# Minibinder variants against a Kitasatospora RICIN domain-containing protein

The target is a RICIN domain-containing protein from an unclassified Kitasatospora.

Target sequence: MSAKTTIVVRNYSDGTSLAAGEGGRLRSRDSTARPQTWILTEVDSFGDGVGICTFSSTASPGTCLQAAGVGAAVTHEAGDGESSAQLWVVEPGGETTIGAVGSRGAVLQGNGPDAPVTLVRARGTLNQRWILHAE

Starting binder sequence: NLSGLLVQNFEQVLELMKKNVDALLEIVRRVYEEKGPEMAYLVVRRLARKSASINLLIMKQVKEDPELRRRIGEAYDEMNRIFDRIFDELEKLE

Here is the predicted structure of the unmutated complex.
């Protein structure tokens, strides 16, 4: 049985939150807007709190955060983690990068309110860091 | 004066990284072999995060000095090229 946690996903640089939008798109919600929740499911772990996880949308049930090519917008698509494109590396402690298993040098990047969320080569910048807040 | 010292120190760390990139690659390859590819990439991402954090601190200190801003920007870009080189080497293992 995989551990599941209901969370809000906020970008460290500006507090925008990850939200599932229409047509498989993601939207960054302004820090003052009501955030969507996601179900974080740990499907494997390294024993030091670093996990391989899926992010399932509660607003668009049955869809998971899915990596596209590097430089492209990340989407939410049907699935439950069967594809490596829906698997993400997450660090313990509530603040983390969100690294694509399918493209290991790339991470989730926020780009400001109402902007696409993208997959980009890791730099460790503030907009590539996320706070995972349990509800 | 403090601003100049901070930039100089970052540049010195960059030069040590350049001299020791082969040793760093060996460490990361060993992590790959012992703990798997996800952990190896995570080690490099953690180094990049530390570099980005230090760069942000220095940029705040030098915001009124165009030459120091240029120097730290160039050094940071070179540091990121080292990380990209390491990521590229890891990709060859898979």
């Amino acid at each position: 049985m995989s551990a599941k946690t209901t969370i809000v996903v906020r970008n460290y640089s500006d507090g925008t939150s990850l939200a599932a939008g229409e047509g498989g798109r993601l939207r960054s919600r302004d820090s003052t807007a009501r955030p969507q929740t996601w179900i974080l499911t740990e499907v494997d772990s390294f024993g030091d709190g670093v996990g391989i996880c899926t992010f399932s949308s509660t607003a668009s049930p049955g869809t998971c955060l899915q990596a596209a090519g590097v430089g492209a917008a990340v989407t939410h698509e049907a699935g439950d983690g069967e594809s490596s494109a829906q698997l993400w590396v997450v660090e313990p402690g509530g603040e983390t990068t969100i690294g694509a298993v399918g493209s290991r040098g790339a991470v989730l990047q926020g780009n400001g309110p109402d902007a696409p969320v993208t997959l980009v080569r890791a730099r460790g910048t503030l907009n590539q860091r996320w706070i995972l807040h349990a509800e | 004066n403090l601003s100049g010292l901070l930039v100089q120190n970052f540049e010195q760390v960059l030069e040590l990284m350049k001299k020791n990139v082969d040793a760093l690659l060996e460490i990361v390859r060993r992590v790959y072999e012992e703990k798997g590819p996800e952990m190896a990439y995570l080690v490099v991402r953690r180094l990049a995060r530390k570099s980005a954090s230090i760069n942000l601190l220095i940029m705040k200190q030098v915001k009124e000095d165009p030459e120091l801003r240029r120097r730290i920007g160039e050094a940071y870009d070179e540091m990121n090229r080292i990380f990209d080189r390491i990521f590229d080497e890891l990709e060859k293992l898979e």

None of these binders has been made or assayed; all structures and effects on binding are predictions.

## Leu42Phe/Arg46Glu/Ala52Val

Relative to the starting design, this variant sharply reduces predicted binding and has no reliable docked structure. In helix 2 of the original binder, Leu42 rests against target Val50 and Glu91, Arg46 forms a salt bridge with that glutamate, and Ala52 lies on target Gly124. Charge reversal at 46 could turn attraction into repulsion, though the larger side chains at 42 and 52 may also fit poorly.

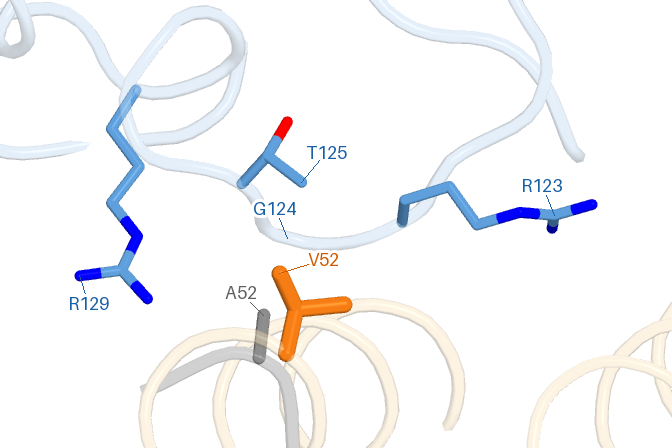
Ala52Val laid onto the earlier pose near target Arg123, Gly124, Thr125 and Arg129, with the old side chain gray, the new one orange and target residues blue. The close-ups each come from a single predicted structure, whose polar contacts are dashed; the text goes by what most predictions agree on, which may be fewer bonds.

## Lys50Arg/Tyr76Phe/Glu94Asp

Placed in the starting design, these replacements shift predicted binding favorably. In helix 3, Tyr76 only grazes target Arg123 and Thr125, whereas Phe76, lacking the hydroxyl, settles against Thr125. At the binder's C-terminus, the shorter Asp94 turns a glancing contact with target Arg104 into a salt bridge. Neither residue at 50 engages the target steadily. The credit cannot be divided, and all three replacements carry forward in the best design so far.

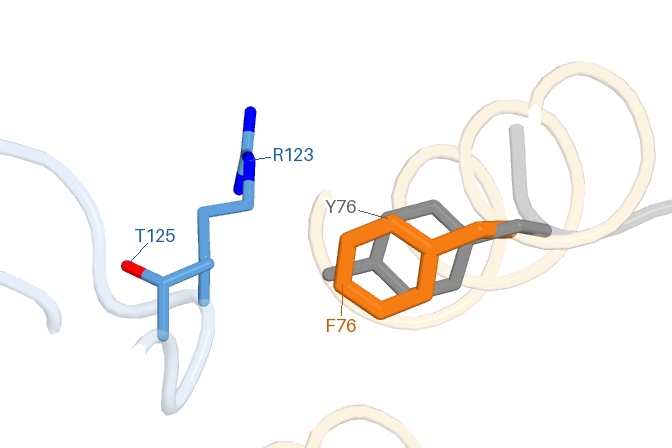
Tyr76Phe beside target Arg123 and Thr125.

## Tyr41Lys/Ala48Ser/Asp88Glu

This change greatly decreases computed affinity, leaving the binder's placement uncertain. Beforehand, Tyr41 leans on target Arg104 and Gly105, Ala48 touches target Arg123, and Asp88 pairs with target Arg121. Lysine would bring positive charge close to Arg104, a plausible liability that cannot be separated from the other replacements.

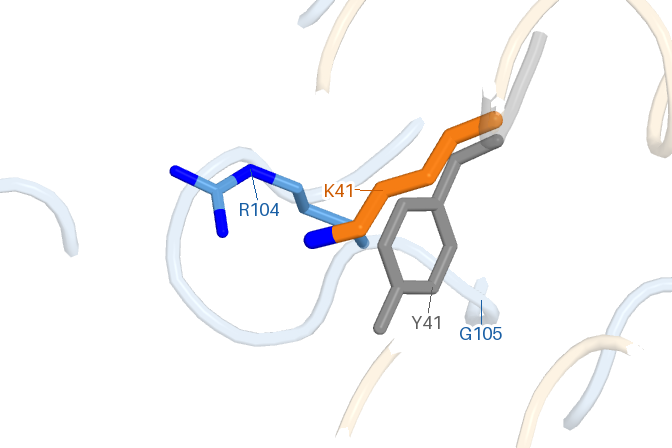
Tyr41Lys laid onto the earlier pose, with target Arg104 and Gly105.

## Arg45Pro/Ala52Gly/Phe87Trp

The resulting binder is expected to be far looser than the best design so far, and no dependable complex emerges. Arg45 normally hydrogen-bonds to the backbone of target Arg104, Ala52 covers target Gly124, and Phe87 nestles against target Gly105, Arg121 and Ala122. Proline cannot make that bond and probably disrupts helix 2, while glycine removes packing and tryptophan may crowd its site.

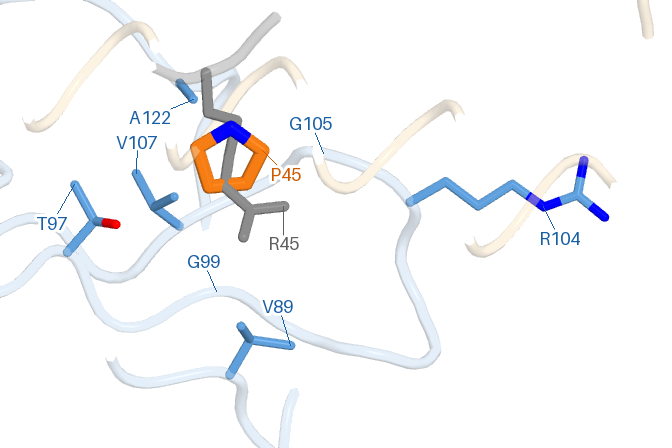
Arg45Pro with target residues including Arg104, Gly105, Val107 and Ala122.

## Asp84Ser

The predicted interface for Asp84Ser is much worse than that of the best design so far, with no trustworthy binding arrangement. From helix 3, Asp84 forms salt bridges with target Arg121 and Arg123. Neutral serine cannot offset their charge, which suggests that this carboxylate anchors the binder.

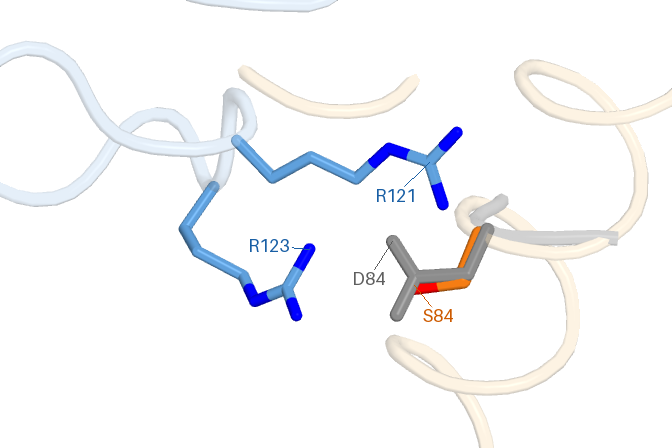
Asp84Ser laid onto the earlier pose, with target Arg121 and Arg123.

## Tyr41Asn

What Tyr41Asn does to predicted binding is reduce it. Asparagine still touches target Arg104, and trades the ring's packing on target Gly105 for a hydrogen bond to its backbone. Binder Asp94 also gains packing on Arg104. A small neutral amide apparently does not make up for the lost aromatic surface.

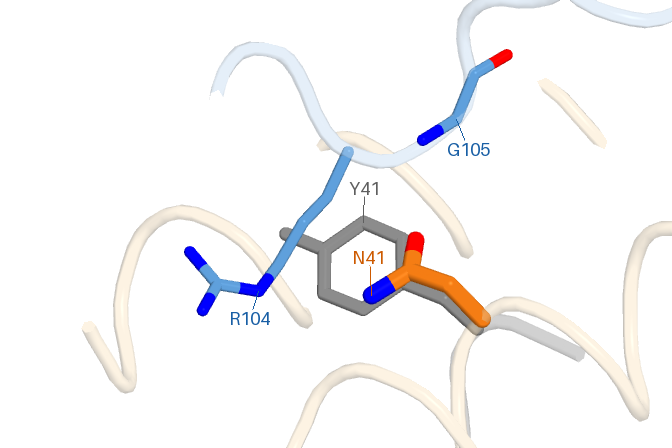
Tyr41Asn beside target Arg104 and Gly105.

## Arg45His/Ala52Gly/Phe87Leu

In the best design so far, these replacements shift modelled binding unfavorably. His45 lies against target Gly105, Val107 and Ala122 but lacks arginine's hydrogen bond to the target Arg104 backbone. Gly52 hardly reaches target Gly124, and Leu87 keeps only target Arg121 among the ring's partners. Binder Arg49 also loses its backbone hydrogen bond to target Arg129. Smaller side chains seem to fill this surface less well, despite some added packing by binder Leu42 and Arg46.

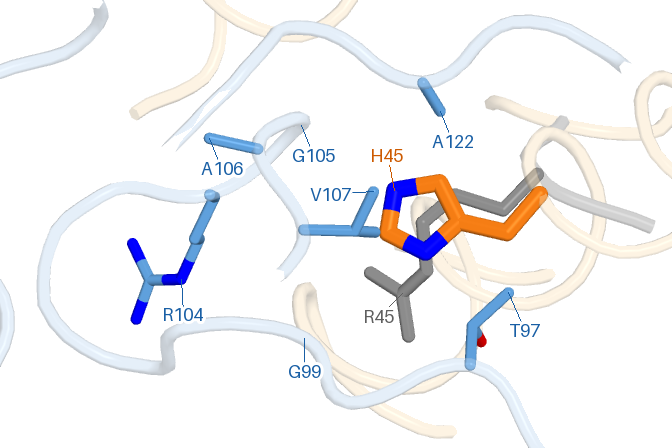
Arg45His with target residues including Arg104, Gly105, Val107 and Ala122.

## Arg49Ser/Ala52Asp/Phe76Gln

This change lowers predicted affinity steeply, and the binder finds no convincing position. Serine gives up the salt bridge from Arg49 to target Glu91 and its packing on target Arg129. Aspartate puts a charge where Ala52 meets target Gly124, and glutamine replaces the ring lying on target Thr125. Any of these could contribute.

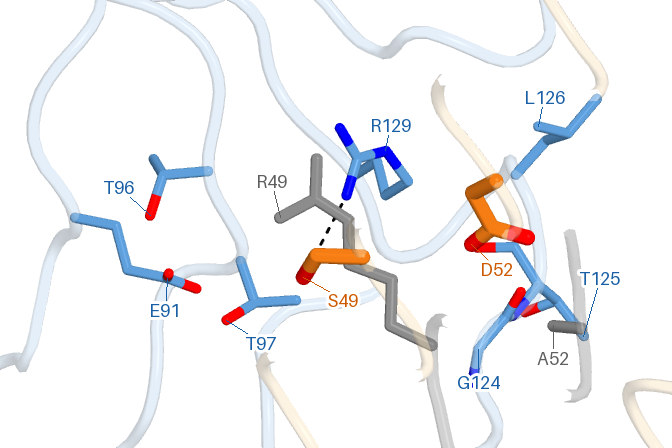
Arg49Ser and Ala52Asp with target residues including Glu91, Gly124, Thr125 and Arg129.

## Asn80Asp

Asn80Asp gives a binder predicted to be much looser than the best design so far. Asn80 rests against target Arg123, and aspartate forms a salt bridge with it, while binder Phe76 loses its packing on target Thr125. These contacts do not readily explain so large a drop, but a new charge pair clearly need not help.

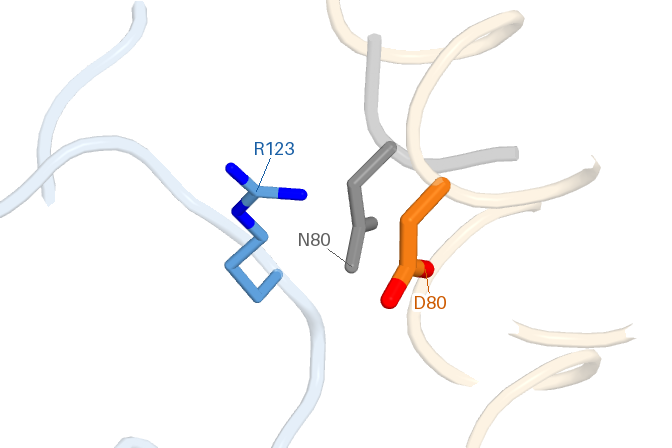
Asn80Asp beside target Arg123.

## Asn80Leu/Asp84Pro/Glu91Ser

The computed interface is far poorer than that of the best design so far, and the binder docks differently. Helix 3 originally meets target Arg121 and Arg123 through these positions. Now Leu80 touches target Ile131 and His133, Pro84 sits on target Asp14 and Gly15, and Ser91 has no lasting partner. Removing acids and putting proline in the helix plausibly undoes the original attachment.

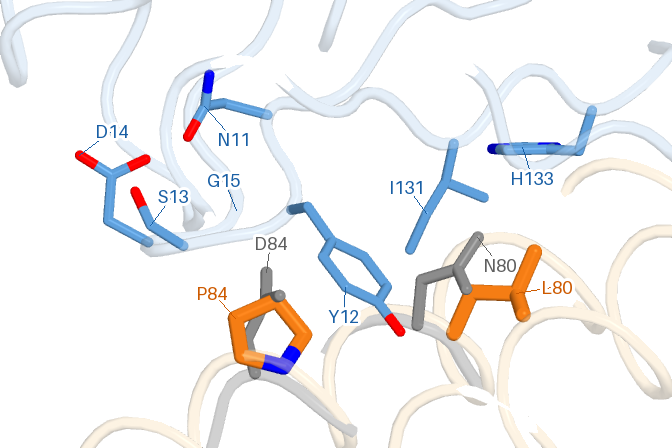
Asp84Pro and Asn80Leu, with the old binder laid onto the new pose, near target Asp14, Gly15, Ile131 and His133.

## Tyr41Lys/Arg46Ala/Ala52Gly

This variant severely weakens predicted binding and yields no reliable complex. It removes the Tyr41 ring from target Arg104 and Gly105, the Arg46 salt bridge to target Glu91, and the Ala52 methyl from target Gly124. Lys41 again accompanies a large loss, but again has company.

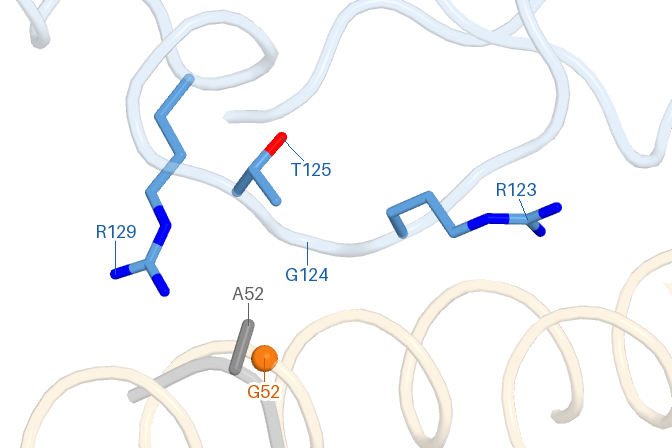
Ala52Gly laid onto the earlier pose, with target Arg123, Gly124, Thr125 and Arg129.

## Met39Lys/Arg46Leu/Phe87Tyr

Together, these replacements move predicted binding strongly in the unfavorable direction. Lys39 trades methionine's packing on target Phe46 for a salt bridge with target Asp48. Leu46 only brushes target Glu91, which pairs with binder Arg45 instead of Arg46. Tyr87 keeps the ring's contacts and adds a hydrogen bond to the target Ala122 backbone. Binder Leu42 also leaves target Val50, so lost hydrophobic packing may outweigh the polar gains.

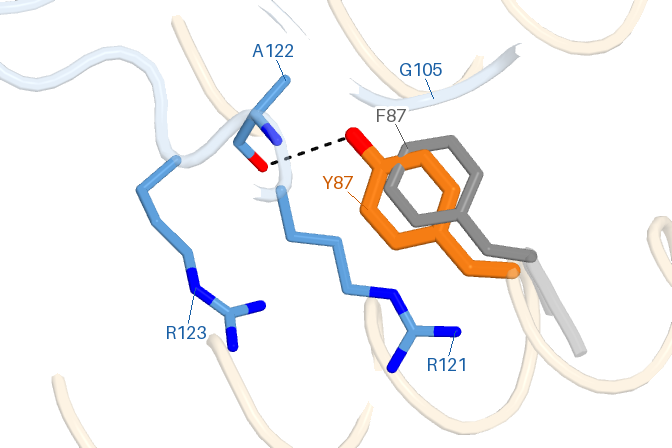
Phe87Tyr with target Gly105, Arg121, Ala122 and Arg123.

## Ala52Gly

Alone, Ala52Gly decreases modelled affinity. Alanine sits against target Gly124, whereas glycine scarcely touches it or target Arg129. Binder Phe76 and Asn80 pick up contacts with Gly124, and Arg46 pairs with target Asp48, without compensating. The methyl probably both fills space and stabilizes helix 2, and its loss may have contributed in the earlier Gly52 combinations.

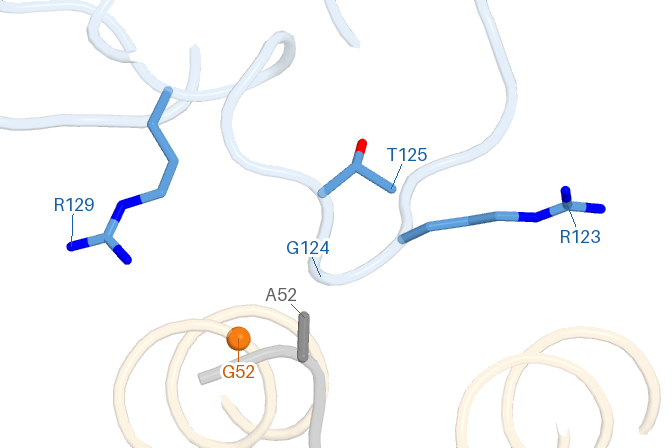
Ala52Gly with target Arg123, Gly124, Thr125 and Arg129.

## Glu91Val

With Glu91Val, the binder is expected to hold far more loosely than the best design so far, and its docking becomes uncertain. Binder Glu91, in helix 3, forms a salt bridge with target Arg121. Short, nonpolar valine cannot do so, suggesting that this charge pair is important.

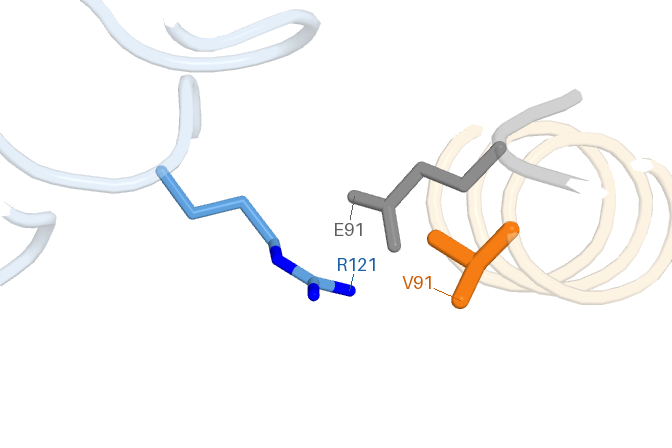
Glu91Val beside target Arg121.

## Leu42Ala/Ala48Gly/Phe87Thr

The predicted interface falls far below that of the best design so far, with no credible placement. Leu42 had covered target Phe46, Val50 and Glu91, Ala48 had touched target Arg123, and Phe87 had rested on target Gly105, Arg121 and Ala122. Shrinking all three probably strips too much packing from helices 2 and 3.

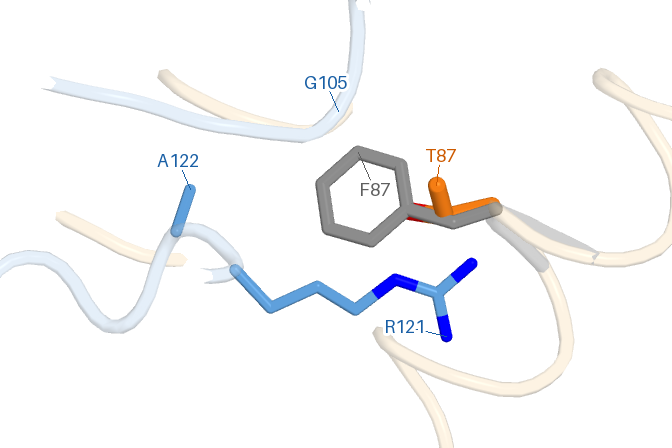
Phe87Thr laid onto the earlier pose, with target Gly105, Arg121 and Ala122.

## Glu91Arg

The effect of Glu91Arg on predicted binding is a large reduction. The salt bridge to target Arg121 disappears, and the new arginine merely skims target Arg104. Binder Arg45 loses its hydrogen bond to the Arg104 backbone, and Phe87 its packing on Arg121. Since valine also fares badly, the missing acid is the likely common cause, perhaps compounded here by repulsion.

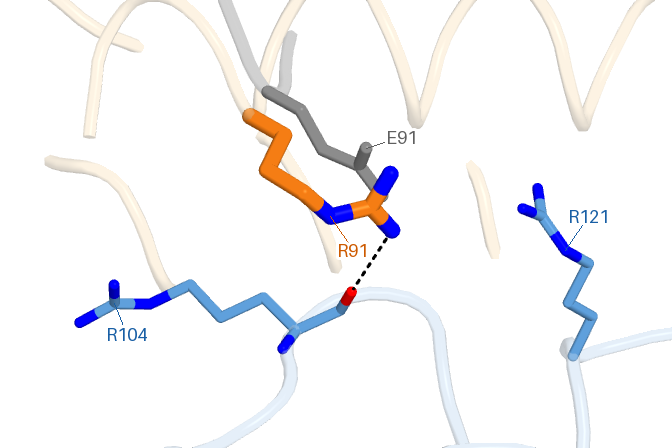
Glu91Arg with target Arg104 and Arg121.

## Tyr41Asp

Introduced into the best design so far, Tyr41Asp shifts predicted binding favorably and is carried forward. Aspartate touches target Arg104 and hydrogen-bonds to the target Gly105 backbone, where tyrosine only packed. Asparagine made the same contacts yet lost ground, so negative charge near Arg104 probably makes the difference, even without a direct salt bridge.

Nearby contacts rearrange. Binder Glu38 gives up its salt bridge with Arg104 and gains packing on target Ile52 and Val101. Binder Arg45 releases the Arg104 backbone, while binder Pro37 swaps packing on Arg104 for a backbone hydrogen bond.

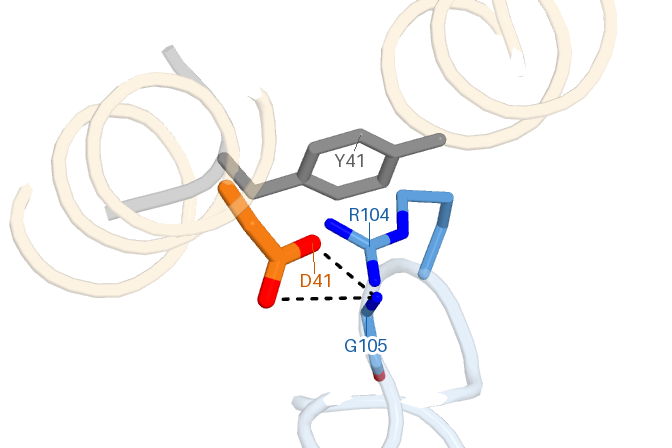
Tyr41Asp beside target Arg104 and Gly105.

## Ala48Ile

Within the Asp41 design, Ala48Ile leaves computed affinity essentially unchanged and is not retained. Alanine here only grazes target Ala122, Arg123 and Gly124, while isoleucine presses against Ala122 and Arg123. However, binder Phe87 loses contact with Ala122, and Pro37 loses its hydrogen bond to target Arg104. Gains and losses appear to cancel.

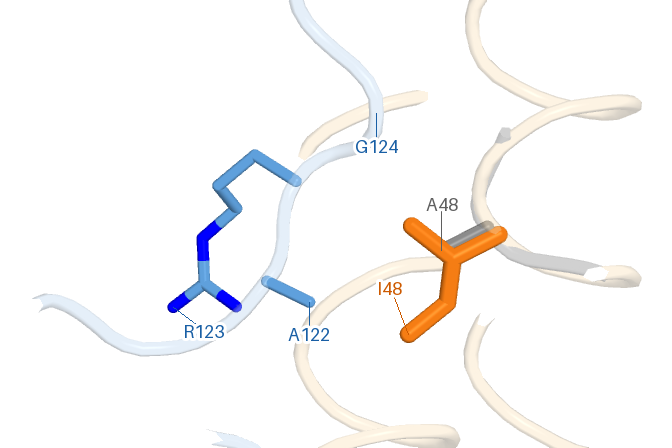
Ala48Ile with target Ala122, Arg123 and Gly124.

## Glu38Tyr/Arg45Tyr/Glu91Gln

This variant is predicted to bind more loosely than the best design so far. Tyr38 touches the same hydrophobic patch as glutamate. Tyr45 packs more broadly but lacks the hydrogen bond Arg45 now makes to target Thr97. Gln91 loses the salt bridge to target Arg121, and binder Phe87 withdraws from target Arg121 and Ala122, although Asp41 gains a salt bridge with target Arg104. Losing the acid at 91 is a plausible cause, consistent with valine and arginine there, but is not isolated.

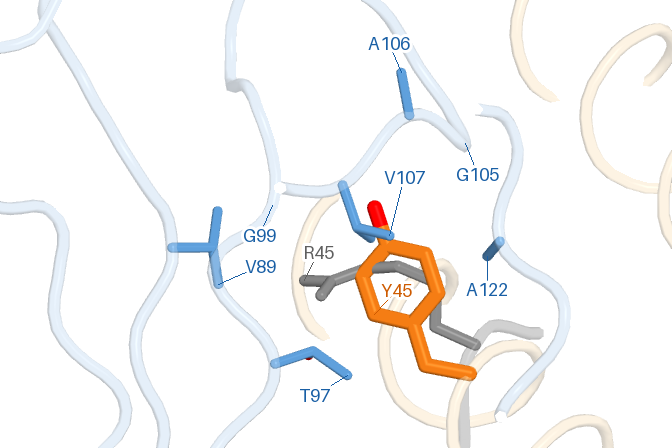
Arg45Tyr with target residues including Thr97, Gly105, Val107 and Ala122.

## What the predictions favor against this target

The best design overall carries Tyr41Asp/Lys50Arg/Tyr76Phe/Glu94Asp. It is predicted to bind far better than the starting design, and its interface is modelled with confidence.

Final binder sequence: NLSGLLVQNFEQVLELMKKNVDALLEIVRRVYEEKGPEMADLVVRRLARRSASINLLIMKQVKEDPELRRRIGEAFDEMNRIFDRIFDELEKLD

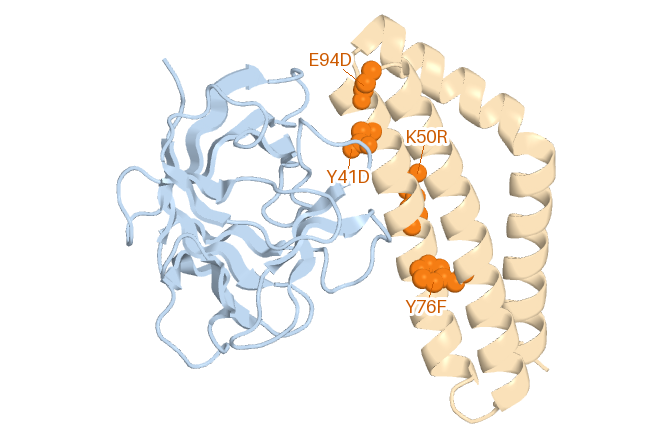
The final complex, with the target pale blue, the binder pale orange and side chains that differ from the start as orange spheres.

The predictions favor well-placed acids facing the target's loop arginines. Binder Asp84 pairs with target Arg121 and Arg123, and binder Asp88 and Glu91 also engage Arg121; single replacements support keeping the acids at 84 and 91. Binder Asp41 and Asp94 meet target Arg104, and at 41 aspartate outperforms both tyrosine and asparagine. Position 80, however, prefers neutral asparagine to aspartate.

Around these charges, the models favor close packing: a small alanine at binder 52 over target Gly124, Phe87 against target Gly105, Arg121 and Ala122, and Glu38, Met39 and Leu42 on the patch that includes target Phe46, Val50 and Val89. Binder Arg45, Arg46 and Arg49 reach target Thr97, Glu91 and Glu95, respectively. Apart from Ala52, those replaced were changed only in combinations, so their individual importance is less certain. Position 48 tolerates isoleucine without benefit.

The predictions argue against removing the acids at binder 84 or 91, placing glycine at 52 and, more tentatively, putting lysine at 41, adding proline to the helices or shrinking several packing residues together. A new salt bridge or hydrogen bond is not enough on its own to improve predicted binding.